# Nanobody substitutions against a Leptospira TRAM domain protein

The target is a TRAM domain protein from Leptospira interrogans.

Target sequence: MKSDSEGHKSSSKIQIHKGKILLKPRSWVNLGYSIANSEKETFFLKNAIPGETVDTVLLKRSGSLFWGVASEIQEVSSERISSDCSIFPRCGGCSYRHVSYQKELEIKKFLLQETLEHFLSKKHIQIPEIEILSGDPNGYRNTAQIQLGFAGNQRLAGFYEEFSHSIVNLPEEGCKNLPQEMNFAFAEFLKQEVKGSKQILKSKTLSFRLEGTKVISYKKNR

Starting nanobody, numbered sequentially along the chain: QVQLQESGGGLVQAGGSLRLSCAAAGRTSSIVDMGWFRQAPGKEREFVGTMSWSNGKPYYADSVKGRFIISRDNAKNTVYLQMNSLKPEDTAVYYCAAIVRLGNPGDYERYWGQGTQVTVSS

A model of the two together, with the target as the first chain:
């Protein structure tokens, strides 16, 4: 039985984090978002591929624009893959884990080409052929800032959720964007935090930097 | 900032055609989406159609699909709305709207034109 808040009602009654909205993303924009429209509103959607039909949880509003994340995919694109990271899309640190790396590169190339065409057509300049030079999709970051906090009595260590200061714990294996050396240093830090005599409270940030093969870490109090 | 200027509105008989233009000025390099909304007397503003800058594909509300055609001229930063087979219920103020990427990742803002009146007589 469908009883829904159609777009005709949604412009005055949409509230962040209430219910789900069924949307049909239509095109990519930067940072892994896709755009969708209802009768009255425009939505930027994380974890959504153009051509899909998705249930959306809203996270942020600015005027007549909304940001959300696809929570269930009702009509699935052939380009969708299962994420190799268990905290995607809740974690705000990755944009494209719902498509293959090759598809991610294609999307980025396409978006760059459209931007260049927009700029250069005004000057009657032909767009040069763009060649993608790509490296390892994982382990590429040489710095990281890990947020430390608590949910009740439980230590949290990870990255912020999109549009939030809520911390999403990193999985036991760490973050695939970080080199193994940093993930190991993070795991060792967590062992020391659990055994420390000093109570480590909320609001701390742990920064890592890779220098050659050496990991340098810093703590910041708030 | 982006400024939008519509033109081309007017009075037309049912079954007729009309072409609207919207020219963008200012920081136009950050436009990601540009299109049209309308507001009939006594009704809320509603989506008509839009053109995504990333793939150049138009998207239309069901009420106008097949009758309205959106196109663009990148050199002039202009989007057009060709309205065919007009009906009295298409009478409204038509607003150009653009979505612009801001400096922070994931931040967007919408800009509106001042609107142009389209009146379809029976």
């Amino acid at each position: 039985m469908k009883s829904d808040s159609e777009g005709h009602k949604s412009s005055s009654k949409i509230q962040i984090h209430k219910g789900k909205i069924l949307l049909k993303p239509r095109s990519w924009v930067n940072l892994g978002y896709s755009i969708a429209n209802s009768e009255k509103e425009t939505f930027f959607l994380k974890n959504a591929i153009p051509g899909e039909t998705v249930d959306t949880v809203l996270l942020k509003r600015s005027g007549s624009l909304f940001w959300g994340v696809a929570s269930e995919i009702q009509e699935v694109s052939s380009e969708r893959i299962s994420s190799d990271c268990s905290i995607f899309p809740r974690c705000g640190g990755c944009s494209y884990r719902h498509v293959s790396y090759q598809k991610e590169l294609e999307i980025k190339k396409f978006l760059l080409q459209e931007t260049l065409e927009h700029f250069l057509s005004k000057k009657h300049i032909q767009i040069p052929e763009i060649e993608i030079l790509s490296g390892d999709p994982n382990g590429y970051r040489n710095t990281a800032q890990i947020q430390l906090g608590f949910a009740g009595n439980q230590r949290l260590a990870g990255f912020y959720e999109e549009f939030s200061h809520s911390i999403v714990n990193l999985p036991e294996e760490g973050c695939k964007n970080l080199p193994q050396e940093m993930n190991f240093a993070f795991a060792e830090f967590l062992k020391q935090e659990v055994k420390g005599s000093k109570q480590i409270l909320k609001s701390k940030t742990l920064s890592f930097r890779l220098e050659g093969t050496k990991v340098i870490s810093y703590k910041k109090n708030r | 900032q982006v400024q939008l200027q519509e033109s081309g509105g007017g009075l037309v008989q049912a079954g007729g055609s009309l072409r609207l233009s919207c020219a963008a000025a200012g920081r136009t390099s950050s436009i990601v989406d540009m299109g049209w909304f309308r507001q009939a007397p006594g009704k809320e503003r509603e989506f008509v159609g839009t053109m995504s800058w990333s793939n150049g594909k138009p998207y239309y509300a069901d009420s106008v699909k097949g009758r309205f055609i959106i196109s663009r001229d990148n050199a002039k930063n202009t989007v057009y709305l060709q309205m065919n087979s007009l009906k009295p219920e298409d009478t409204a103020v038509y607003y150009c709207a653009a979505i612009v990427r801001l400096g922070n990742p994931g931040d967007y803002e919408r800009y509106w034109g001042q609107g142009t009146q389209v009146t379809v007589s029976s």

All structures and binding effects described here are computed, not measured.

## CDR1 and the aromatic side chains of CDR2 and CDR3

Step 1 changes valine 32 to isoleucine and aspartate 33 to asparagine in the binder's CDR1, and ranks far worse than the starting design, which remains the baseline. Originally, Val32 rests on target Val29, while Asp33 forms a salt bridge with target Arg26 and lies against Ile35. The variant cannot be placed reliably. Losing the charge opposite the arginine is a plausible cause, though the larger isoleucine may contribute.

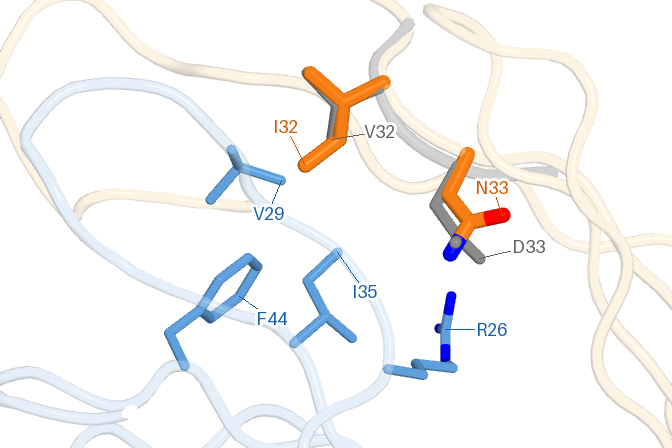
Aspartate 33 to asparagine and valine 32 to isoleucine, overlaid on the earlier pose, with old side chains gray, new ones orange, and target Arg26, Val29, Ile35 and Phe44 blue. Only one of the repeated predictions is pictured each time, with dashes for its possible hydrogen bonds; a bond that most other predictions lack is treated as absent in the text.

Step 2 pairs aspartate 33 to asparagine with tyrosine 108 to phenylalanine in CDR3. It is predicted to bind much worse. In the baseline, Tyr108 sits against the rings of target Phe44 and Trp67; the variant has no dependable pose. Since phenylalanine keeps the ring, suspicion falls on the neutralized aspartate.

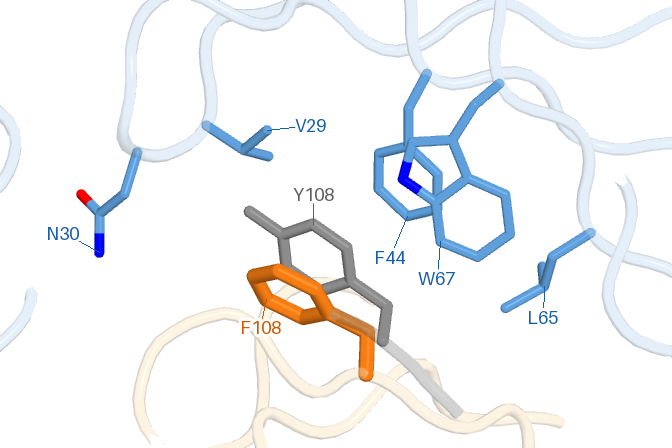
Tyrosine 108 to phenylalanine, overlaid on the earlier pose near target Val29, Phe44 and Trp67.

Step 3, threonine 28 to proline in CDR1 with tyrosine 59 to phenylalanine in CDR2, ranks worse. The baseline's Thr28 backbone hydrogen-bonds to target His118, and its Tyr59 leans on target Arg26. The variant's placement is uncertain. Proline restricts the backbone and lacks an amide hydrogen, so it may disturb the loop.

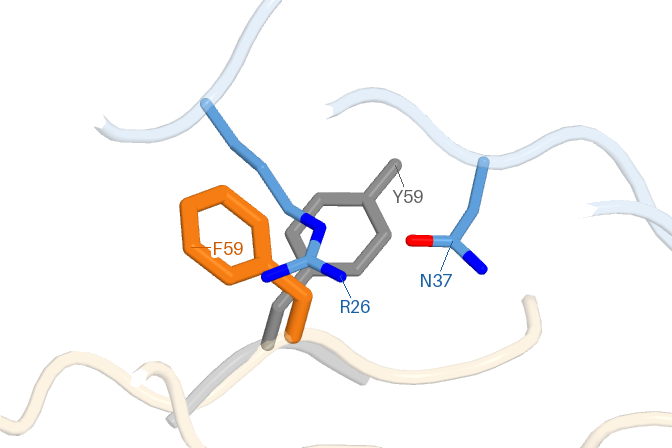
Tyrosine 59 to phenylalanine beside target Arg26 and Asn37.

Step 4 combines tyrosine 59 to phenylalanine with glycine 106 to methionine in CDR3. The ranking is essentially unchanged, and neither is kept. Phe59 still touches target Arg26 and adds Asn37. Met106 trades glycine's backbone hydrogen bond to target Trp67 for packing against target Leu31, Tyr33 and Phe163. Unless these effects cancel, the hydroxyl at 59 is dispensable, which points toward proline in step 3.

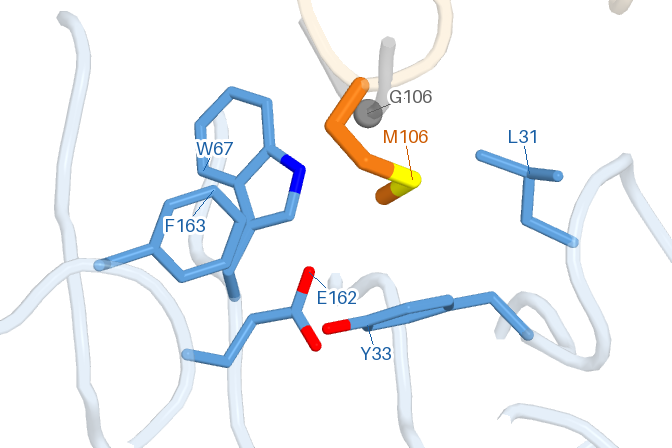
Glycine 106 to methionine among target Leu31, Tyr33, Trp67 and Phe163.

Step 5 makes two CDR1 substitutions, serine 29 to asparagine and aspartate 33 to serine, and is predicted to destabilize the complex severely. Ser29 normally touches target Phe119, but no credible pose shows what replaces that contact. Serine at 33 is short and neutral, so the missing salt bridge to target Arg26 is again a likely factor.

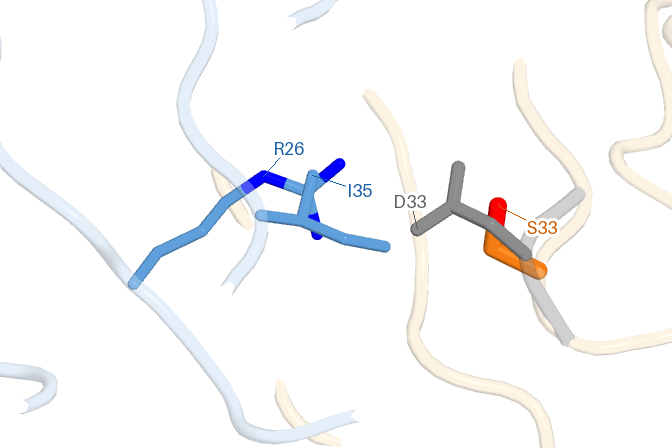
Aspartate 33 to serine, overlaid on the earlier pose beside target Arg26 and Ile35.

Step 6 changes serine 29 to aspartate and tyrosine 108 to serine. The modelled interface deteriorates sharply, leaving no trustworthy arrangement. Serine is probably too small and polar to cover target Phe44 and Trp67, while aspartate would bring a charge next to the nonpolar target Phe119. Either could be costly.

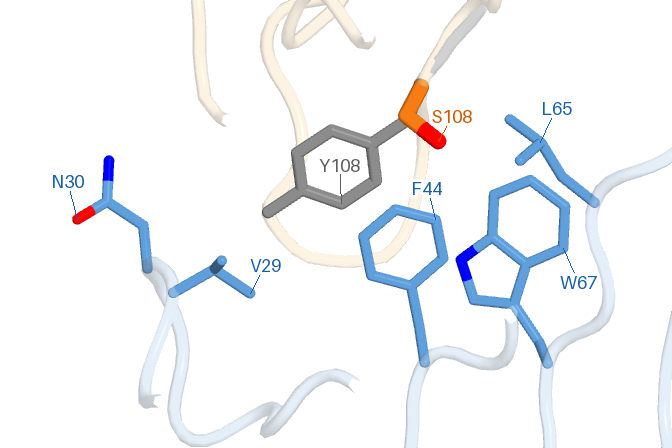
Tyrosine 108 to serine, overlaid on the earlier pose near target Phe44, Leu65 and Trp67.

Step 7 changes serine 30 to arginine in CDR1 and tyrosine 108 to phenylalanine. It is predicted to bind better and becomes the baseline. Neither residue at 30 holds a steady target contact. Phe108 retains target Phe44 and Trp67 and adds Val29, and binder Thr28 gains a further hydrogen bond to target His118. A ring without a hydroxyl may suit this hydrophobic patch, although the two substitutions are not separated. The result also strengthens the case against asparagine 33 in step 2.

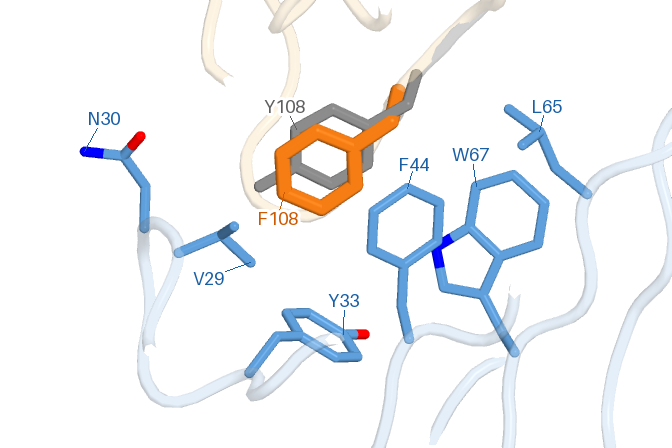
Tyrosine 108 to phenylalanine among target Val29, Tyr33, Phe44 and Trp67.

## The loops along the target's strands and helix

Step 8, threonine 28 to histidine with glycine 106 to tryptophan, ranks far worse than the new baseline. There, Thr28 hydrogen-bonds to target His118 and Lys122, and the Gly106 backbone to target Trp67. The variant yields no reliable pose. Methionine is tolerated at 106 in step 4, so glycine does not seem essential; tryptophan's rigid bulk or the histidine could be responsible.

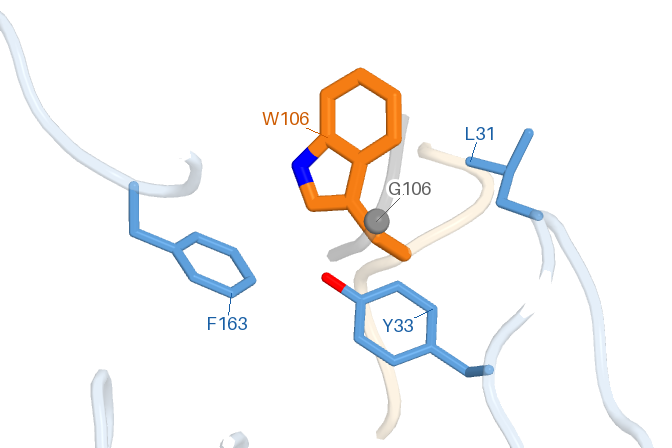
Glycine 106 to tryptophan near target Leu31, Tyr33 and Phe163.

Step 9 changes serine 52 to leucine in CDR2 and phenylalanine 108 to lysine. Predicted binding is much worse, and the binder's position becomes uncertain. Leucine lacks the hydroxyl with which Ser52 bonds to target Ser27. Lysine would put a charge where the ring meets target Val29, Phe44 and Trp67, probably a poor environment for it.

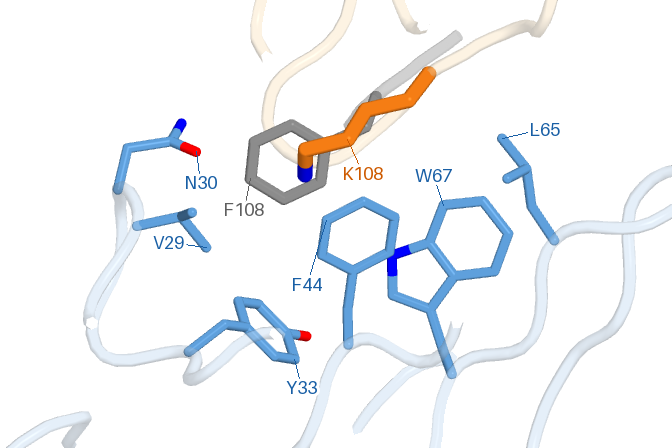
Phenylalanine 108 to lysine beside target Val29, Phe44 and Trp67.

Step 10 changes serine 29 to phenylalanine and, in CDR2, asparagine 55 to aspartate. The pair is predicted to stabilize the complex and is carried forward. Ser29 only grazes target Thr115 and His118, and Phe29 has no lasting contact. Where Asn55 brushes target Arg26, Ser27 and Phe110, Asp55 hydrogen-bonds to that serine and rests against the phenylalanine. The nearby arginine may favor an acid.

Elsewhere, binder Arg30 reaches target Thr115, while hydrogen bonds from binder Thr28 to target His118 and from binder Ser52 to target Ser27 disappear. With such mixed changes, neither substitution can take sole credit.

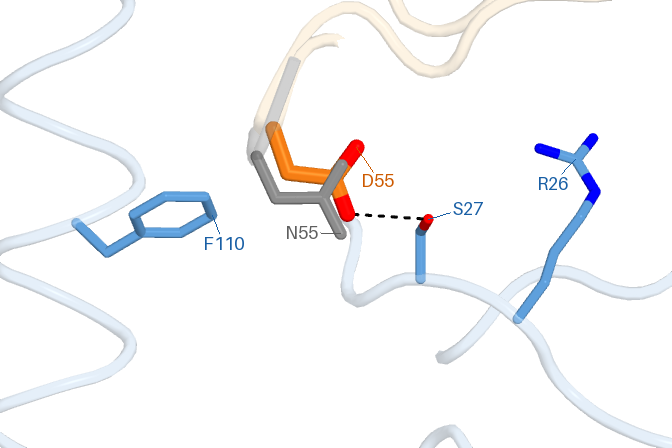
Asparagine 55 to aspartate near target Arg26, Ser27 and Phe110.

Step 11 changes serine 54 to isoleucine in CDR2 and proline 105 to tyrosine in CDR3. The modelled interface improves, and both join the baseline. Ser54's hydrogen bond to the backbone of target Trp28 gives way to Ile54 packing against target Val29 and Leu111, plausibly burying nonpolar surface between strand and helix. Pro105 touches target Leu31, whereas Tyr105 has no steady partner, though removing proline could reshape the loop.

Binder Arg30 also gains a hydrogen bond to target Thr115, and framework Asn74 meets target Glu117. Binder Arg101 picks up target Leu31 but loses its hydrogen bond to Asn30, and binder Tyr59 leaves target Asn37.

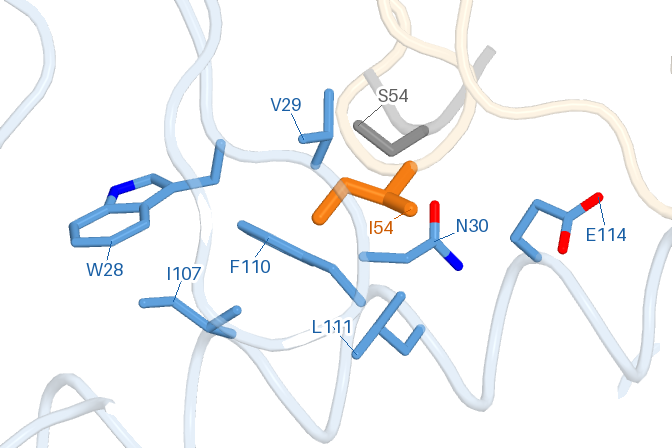
Serine 54 to isoleucine among target Trp28, Val29, Phe110 and Leu111.

## Charged contacts and the CDR3 patch

Step 12, lysine 57 to tyrosine in CDR2 with arginine 101 to lysine in CDR3, is predicted to bind worse. Lys57 only skims target Ser27, and Tyr57 finds no regular contact. Arg101 lies against target Asn30 and Leu31, but Lys101 keeps only the asparagine. Binder Phe108 also loses that leucine, so thinner coverage there may explain the decline.

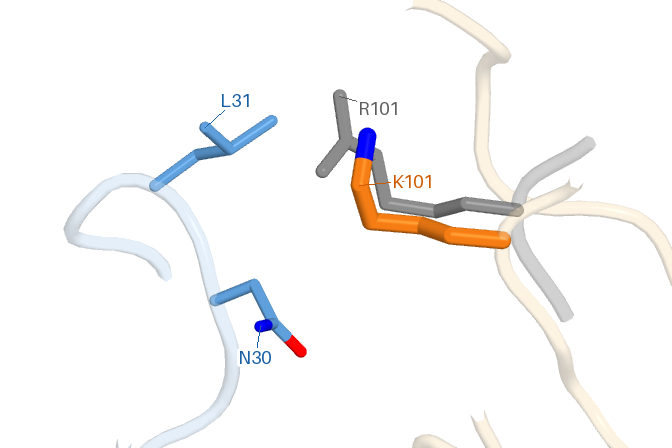
Arginine 101 to lysine beside target Asn30 and Leu31.

Step 13 changes arginine 30 to glycine and aspartate 33 to glutamate, and ranks far worse. By now Arg30 forms a salt bridge with target Glu114, hydrogen-bonds to Thr115 and lies along Thr115 and His118 on the same helix. Glycine keeps none of this. Glu33 preserves the salt bridge to target Arg26 but loses Ile35.

The pose shifts, giving new polar contacts such as framework Arg72 with target Glu114, while binder Asn74 and Phe108 lose target Glu117 and Leu31, respectively. The lost helix contacts probably matter, although the longer acid may also displace the binder.

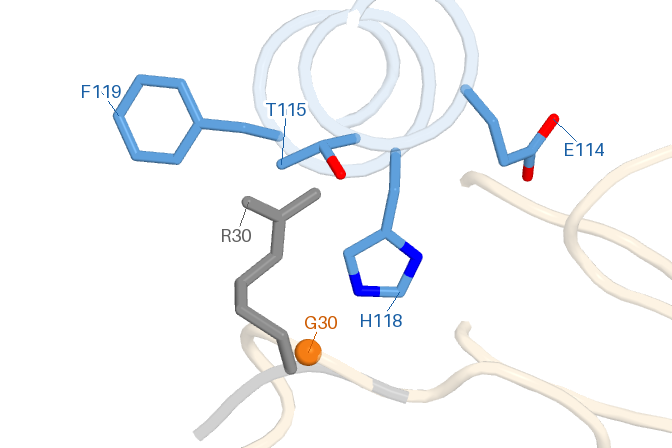
Arginine 30 to glycine near target Glu114, Thr115, His118 and Phe119.

Step 14 changes aspartate 33 to tryptophan and tyrosine 59 to glutamine, and is predicted to destabilize the complex greatly. Both original residues contact target Arg26. The variant adopts a different pose, with Trp33 against target Leu112 and Leu116, and Gln59 hydrogen-bonded to the backbone of target Glu129 and Glu131. These new contacts more likely reflect a lost anchor than a useful alternative site.

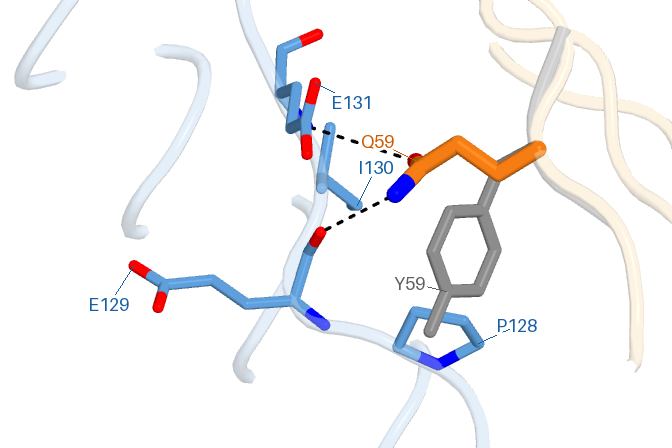
Tyrosine 59 to glutamine near target Glu129 and Glu131, with the old binder overlaid on the new pose.

Step 15 changes lysine 57 to arginine and phenylalanine 108 to serine. The modelled interface deteriorates badly, with no convincing pose. Arginine conserves the charge of Lys57, which hardly reaches target Ser27. Phe108, however, covers target Val29, Asn30, Leu31, Tyr33, Phe44 and Trp67, so removing its ring is the likelier cause, consistent with step 6.

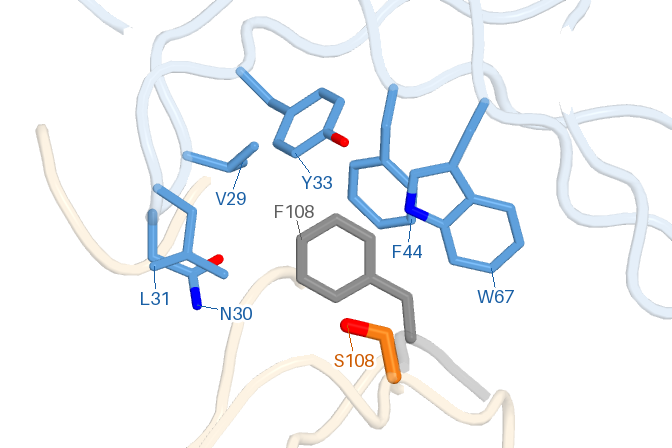
Phenylalanine 108 to serine among target Val29, Leu31, Tyr33, Phe44 and Trp67.

## The whole interface

The best design comes from step 11 and carries Phe29, Arg30, Ile54, Asp55, Tyr105 and Phe108. It ranks far better than the start, and its predicted interface is moderately confident.

Final sequence: QVQLQESGGGLVQAGGSLRLSCAAAGRTFRIVDMGWFRQAPGKEREFVGTMSWIDGKPYYADSVKGRFIISRDNAKNTVYLQMNSLKPEDTAVYYCAAIVRLGNYGDFERYWGQGTQVTVSS

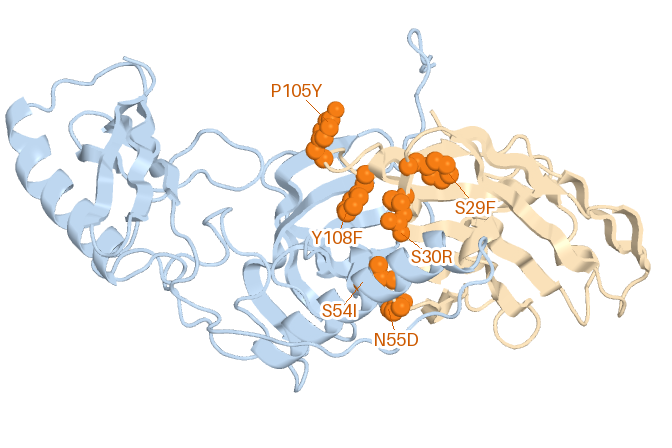
The final complex, with the target pale blue, the binder pale orange and side chains that differ from the start as orange spheres.

The predictions favor aspartate at binder position 33, facing target Arg26, and an aromatic ring at 108, phenylalanine in the best design, over target Phe44 and Trp67. They also favor designs with arginine at 30 against the target helix at Glu114, a nonpolar side chain at 54 between target Val29 and Leu111, a hydrogen-bond acceptor at 55 near target Ser27, and arginine at 101 beside target Leu31. Because substitutions come in pairs, each preference is an inference.

Untested contacts complete the modelled site: binder Glu44 and Asp107 form salt bridges with target Lys40 and Lys60, respectively, and binder Ile99 fits against target Thr42, Phe44 and Leu65.

The clearest things to avoid are replacing binder Asp33 and putting a small polar or charged residue at 108. Every variant that does either is predicted to bind much worse.